The starting design is an antibody Fv that sits against the strands and neighbouring loops of large ribosomal subunit protein uL18. All structures and binding effects here are computed; none is measured.

Target: MKSNDIKKKRRLRRKLSVRKEISGTPDKPRMTVTKSLKHIYAQIIDDEQGKTLAFASTLNKDVAEKVTPKTKKIEKSKLVGAAIAKAAIEKNIKKVAFDRNGYLYHGRIKALADAARENGLEF

Starting design: VH: EVQLVESGGGLVQPGGSLRLSCAASGFIFSVAFMNWVRQAPGKGLEWVGQIKFEFFEYTTHYAESVKGRFTISRDDSKNSLYLQMNSLKTEDTAVYYCARSNHHVPRLTYWGQGTTVTVSS VL: DIVMTQTPLSLSVTPGQPASISCKSSQSLVDDRGKTLLNWVLQKPGQSPQRLIYEASKRYSGVPDRFSGSGSGTDFTLKISRVEAEDVGVYYCMQSLELYTFGQGTKLEIK

Predicted starting complex, target first:
């Protein structure tokens, strides 16, 4: 029963994702996000080269040193959004295609994206 | 430009141990998944294992043929990947390649030139 | 475990003629985001493997457009529209949905 349910779920996702597939180009690379319970991570990727052009996470020193035990997850996500924008602009990357990595656009994902826009990324 | 350079290959007796290294440059090593792939003489390619990066707590995965005998590690401060091979068998004779992948690019995008390991009496 | 099966295992082609290589997987290679995680790799004589195709049909930068990939689900094809001498080597398909598994390889030779 699990196998059949998994197959149906995968099929539906394939159908929906084909219409919404996000792919990066050298002129407009793909920015994608990954989160865990404690951390959030963003990368800007050139899909044609298979290369990470810029990255930021809650584990990076420049983000971690701004965090205290009272800093909320949303605030950490805003710090990562600012950091990825700064790293991108230092590499002359201003426009990105935002890939939510299957996450819903709210909460921590939205906070990261909004902070990245506020700090100069266009998407 | 991306460069991956393997070293540490050589001749070793069955039951012995050997440690391979892979020096990386031209990309952000600390956010890459790193892989070992091998090729026995006259045979096809076989994936050996993978190590993730700090965000994923350096989690490792291994092919069944090497599980329990091989250990993958990395040193992000030295941009280096390692393969510790213990209890070596003649079947482990191969050219060993390191190869780069990424969480959001789940494919082997760059390969080194390889280092040869020969396990024989 | 995902099994990858290539046919033919050896192929001899006159220069300038097309070549076609089949790869079949034991299960669908489409991930939960709808991407098809089938890759093609070339190993030229005496060299390390090099990338050609990702996501079934997309070429890496620098790969000549005479190489094309196609297929969906479990059946995939790599085509070379006009084989050149520099195309000799062993072609591997590789799934990247669940770690990595290679096909047996197809040796392309010029006759």

Binder residues carry H: (heavy) or L: (light), target residues have no prefix, and each chain is numbered sequentially. In CDR-H2, H:Phe55 nestles among Thr34, Lys35, Ser36, His39, Ile40, Tyr41 and Leu59. CDR-H3 hydrogen-bonds to target side chains and backbone, while L:Arg33 pairs with Asp99. Each design is compared with the parent sequence, the best so far.

## Design 1

Problem: Would you expect H:Phe55→Leu, L:Ser28→Tyr and L:Asp31→Gln to help engage the target?

Solution: No, they should greatly hinder engagement. No reliable pose emerges. Only the phenylalanine has steady contacts beforehand, making its loss the likeliest cause.

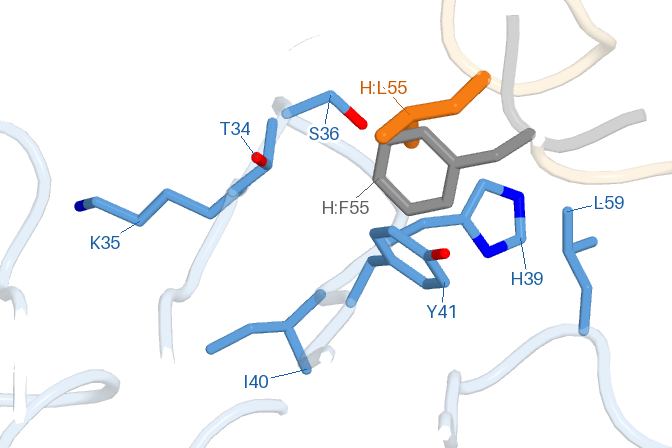
H:Phe55→Leu near His39, Tyr41 and Leu59, with the old side chain gray, the new orange and target residues blue. Dashes in these pictures mark polar contacts in a single prediction; some don't hold up in repeat predictions, and the text doesn't count them.

## Design 2

Problem: Do H:Phe53→Val, H:Val105→Ile and L:Tyr54→Lys make the association less stable?

Solution: Yes, predicted stability falls sharply. Originally, H:Phe53 rests against Tyr41, H:Val105 meets Ile45 and Gly50, and L:Tyr54 grazes Asp47 and Glu48. The variant cannot be placed reliably, leaving the cause unresolved.

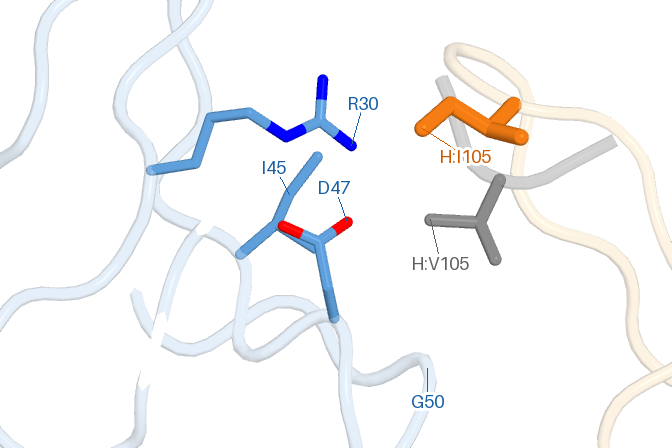
H:Val105→Ile, overlaid on the earlier pose, near Ile45 and Gly50.

## Design 3

Problem: Is binding preserved, improved or reduced following H:Phe55→Asn and L:Gly34→Met?

Solution: Predicted binding is greatly reduced, and the pose is uncertain. L:Gly34 has no steady contact to lose, suggesting that small, polar asparagine cannot replace the ring's broad packing.

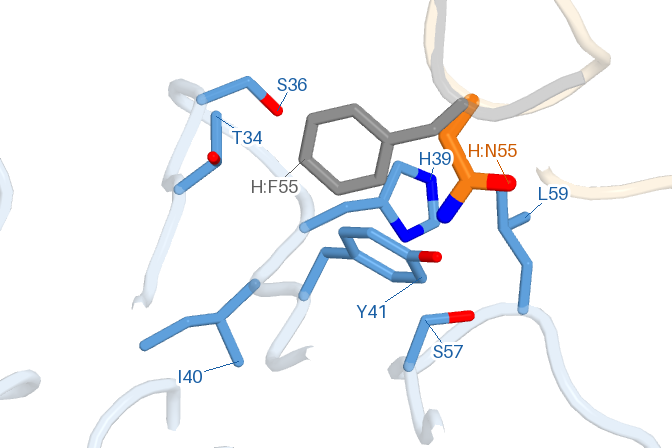
H:Phe55→Asn, overlaid on the earlier pose, near His39 and Tyr41.

## Design 4

Problem: Would you expect H:His104→Asn to help engagement?

Solution: Yes, it should help, and it joins the parent sequence. Asparagine keeps the backbone hydrogen bond to Arg30 and contact with Thr32, trading Ile45 packing and a Thr34 hydrogen bond for one to Gln43. A compact amide may fit these polar neighbours better.

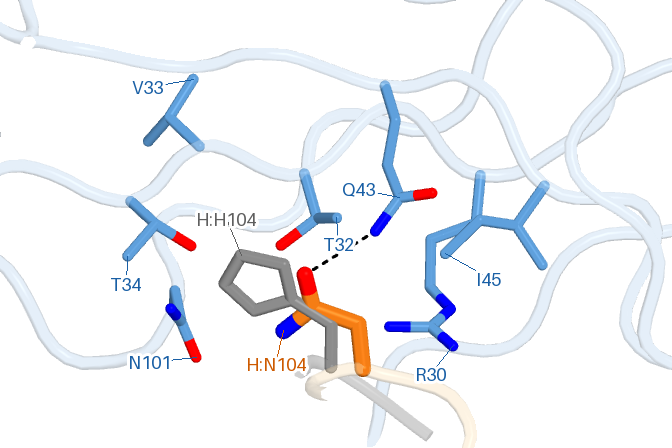
H:His104→Asn near Thr32, Thr34 and Gln43.

## Design 5

Problem: Do H:Phe53→Met, H:His103→Pro and L:Arg33→Lys destabilize the association?

Solution: No, modelled stability rises, and all three carry forward. Flexible methionine keeps Tyr41 and also reaches target Phe55. Proline gives up Thr34 packing and only brushes Tyr41 and Gln43. Lysine hydrogen-bonds to Asn101, shedding both the Asp99 salt bridge and a close approach to positively charged Arg30. No mutation can take individual credit.

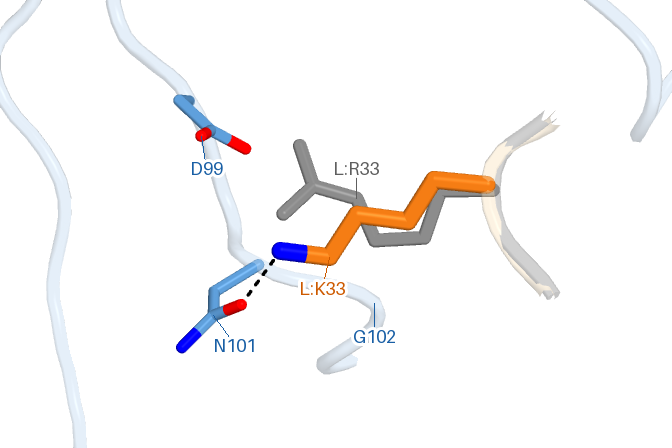
L:Arg33→Lys near Asp99 and Asn101.

## Design 6

Problem: Is binding preserved, improved or reduced following H:Asn102→Glu?

Solution: Predicted binding is roughly preserved, and the parent sequence stands. Glutamate loses the Gln43 hydrogen bond but keeps Thr52 and adds a bond to its backbone. With neighbouring contacts also shifting, gains seem to offset losses.

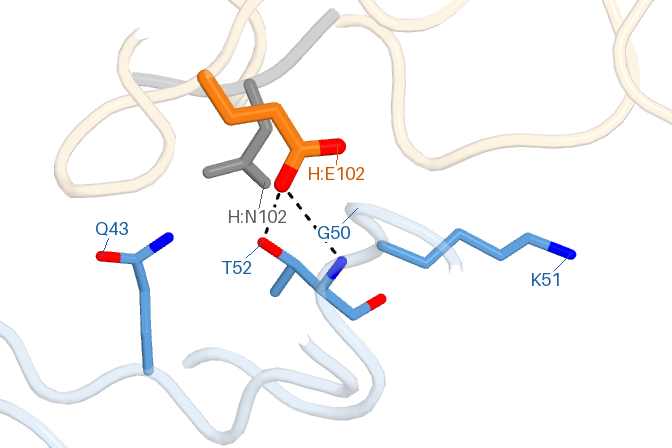
H:Asn102→Glu near Gln43 and Thr52.

## Design 7

Problem: Should H:Phe55→Tyr, L:Lys58→Ser and L:Ser61→Thr help engagement?

Solution: No, they are expected to hinder it severely. No dependable pose results. Tyrosine's hydroxyl may crowd the phenylalanine site, serine cannot reproduce lysine's Glu21 salt bridge, and threonine might disturb the backbone bond with Glu48. Any could contribute.

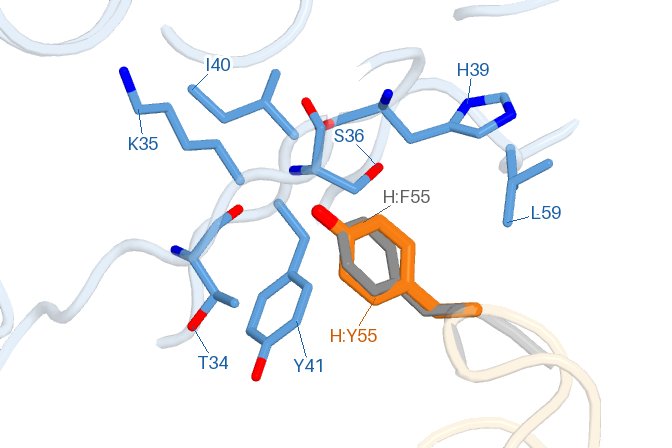
H:Phe55→Tyr, overlaid on the earlier pose, near Ser36 and Tyr41.

## Design 8

Problem: Do H:Asn104→Gln and H:Arg107→Gly make the association less stable?

Solution: Yes, computed stability drops steeply. The longer amide reaches Ile45 but loses hydrogen bonds to Thr34, Tyr41 and Gln43. Glycine abandons arginine's salt bridge and hydrogen bond with Asp47. Both sets of polar contacts may help seat CDR-H3.

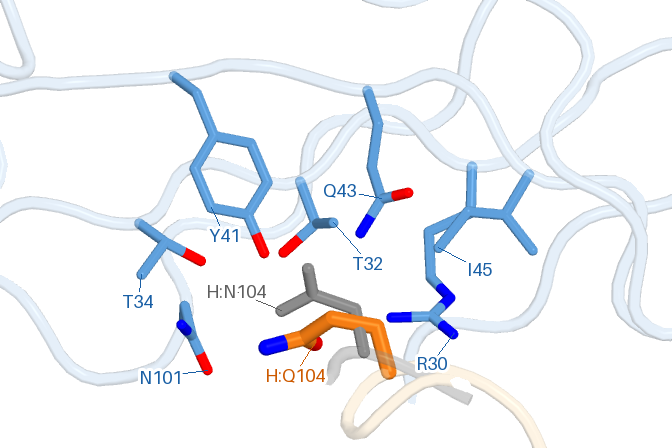
H:Asn104→Gln near Thr34, Tyr41 and Gln43.

## Design 9

Problem: Is binding preserved, improved or reduced following H:Phe55→Val?

Solution: Modelled binding is greatly reduced. Valine retains His39, Tyr41 and Leu59 but misses Thr34, Lys35, Ser36 and Ile40, while H:Asn104 switches hydrogen-bond partners. This lone mutation suggests that the site needs the ring's size and shape as well as hydrophobicity.

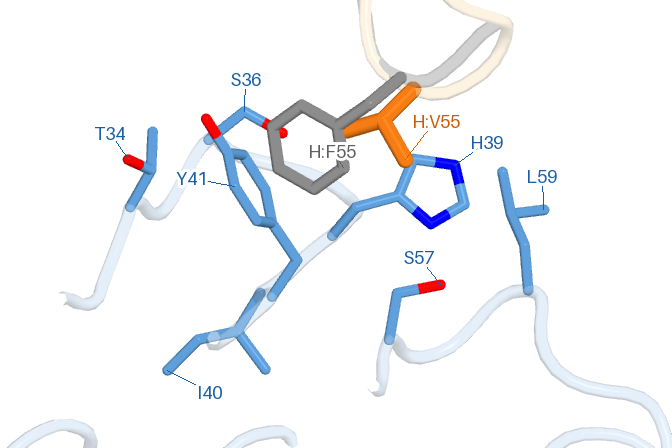
H:Phe55→Val near His39, Tyr41 and Leu59.

## Design 10

Problem: Would you expect H:Arg107→Tyr and H:Thr109→Ile to help engagement?

Solution: No, they should hinder it greatly. Isoleucine keeps threonine's Gly50 contact, but tyrosine loses Asp47, and H:Asn102 loses its Thr52 bond. A neutral ring probably suits this acidic loop less than arginine does, though its effect is not isolated.

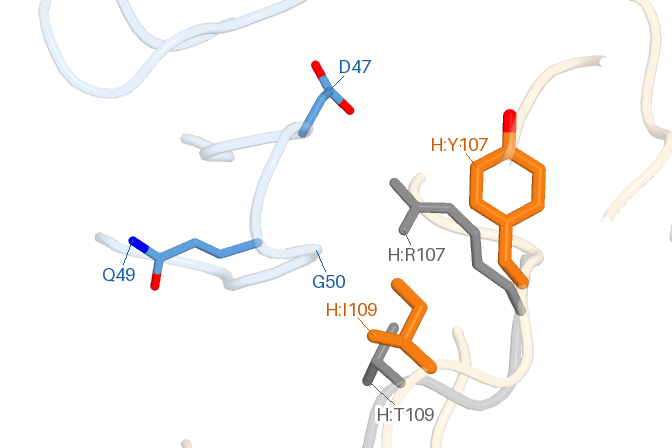
H:Thr109→Ile and H:Arg107→Tyr near Asp47, Gln49 and Gly50.

## Design 11

Problem: Does H:Val31→Tyr destabilize the association?

Solution: Yes, predicted stability falls. Both side chains lie against target Phe55, so the local contacts offer no explanation. H:Thr109 loses Gly50, hinting that the extra bulk shifts the fit.

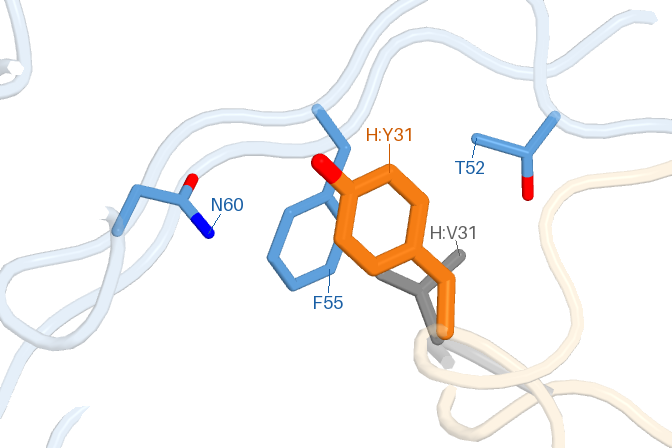
H:Val31→Tyr near target Thr52, Phe55 and Asn60.

## Design 12

Problem: Is binding preserved, improved or reduced following H:Ser30→Tyr and H:Ser101→Thr?

Solution: Computed binding is improved, and both enter the parent sequence. Neither serine has a steady contact, nor does threonine, but tyrosine reaches target Phe55. Elsewhere, H:Ile28, H:Phe56 and H:Asn102 gain contacts while others lapse, including the H:Arg107 salt bridge. Aromatic packing plausibly helps, although threonine could contribute by shaping CDR-H3.

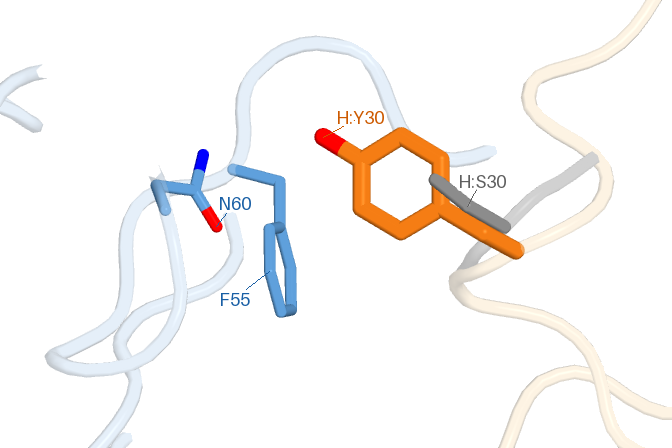
H:Ser30→Tyr near target Phe55 and Asn60.

## Design 13

Problem: Should H:Met53→Leu, H:Phe56→Val and H:Asn104→Tyr help engagement?

Solution: No, they are predicted to hinder it severely. Leucine loses target Phe55 and only skims Tyr41, while valine loses Thr34 and Tyr41. Tyrosine bonds to Thr34 but replaces the Tyr41 and Gln43 hydrogen bonds with packing. All three alter contacts with Tyr41, so they may share responsibility.

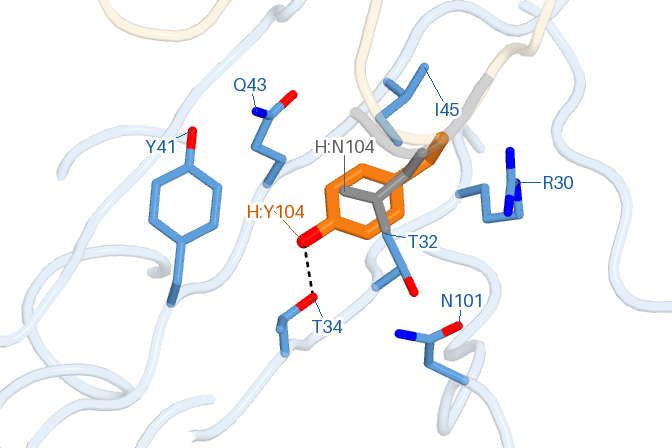
H:Asn104→Tyr near Thr34, Tyr41 and Gln43.

## Design 14

Problem: Do H:Arg100→Trp and H:Asn104→Ser make the association less stable?

Solution: No, modelled stability is about the same, and neither is kept. Tryptophan exchanges hydrogen bonds to the Gln49 and Gly50 backbone for packing against Gly50 and Lys51. Serine loses Thr32, Ile45 and Tyr41 but retains the Arg30 and Gln43 bonds, which may suffice.

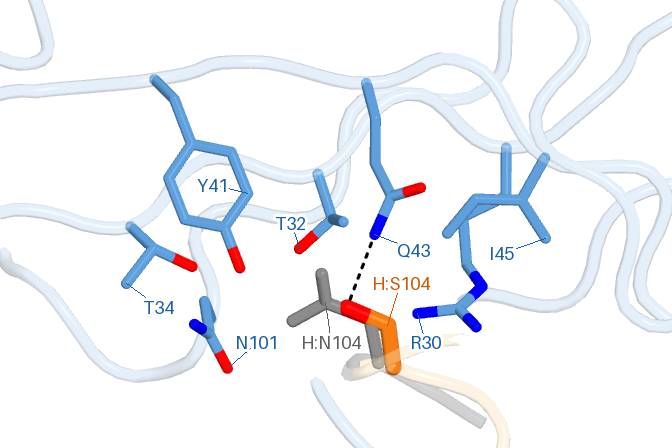
H:Asn104→Ser near Arg30, Tyr41 and Gln43.

## What the target wants

Design 12 is the best overall, with predicted binding far better than the starting design's: VH: EVQLVESGGGLVQPGGSLRLSCAASGFIFYVAFMNWVRQAPGKGLEWVGQIKMEFFEYTTHYAESVKGRFTISRDDSKNSLYLQMNSLKTEDTAVYYCARTNPNVPRLTYWGQGTTVTVSS VL: DIVMTQTPLSLSVTPGQPASISCKSSQSLVDDKGKTLLNWVLQKPGQSPQRLIYEASKRYSGVPDRFSGSGSGTDFTLKISRVEAEDVGVYYCMQSLELYTFGQGTKLEIK

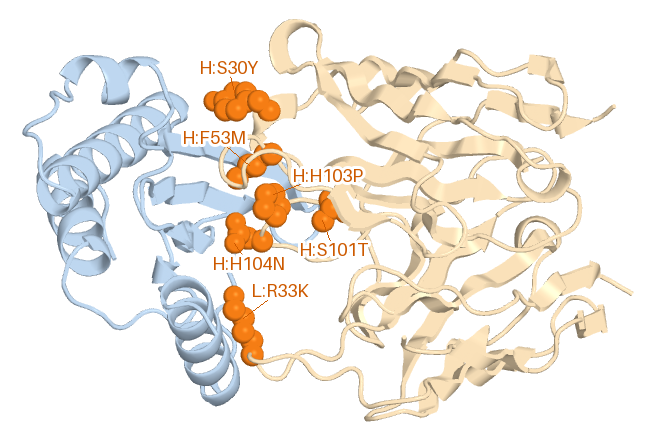
The final complex, with the target pale blue, the binder pale orange and mutated side chains as orange spheres.

The predictions favor phenylalanine at H:55, spanning the patch around His39 and Tyr41, and a compact polar residue at H:104 that hydrogen-bonds to Gln43, with asparagine best supported. Combined mutations also point toward hydrophobic packing by H:Tyr30, H:Met53 and H:Phe56 around target Tyr41 and Phe55, and toward arginine at H:107 beside the acidic loop. H:100 and H:102 appear more tolerant when a replacement offers compensating contacts.

The predictions disfavor shrinking H:Phe55 or putting tyrosine at H:31. Less certainly, because other mutations accompany them, they also argue against enlarging H:Asn104 or removing H:Arg107.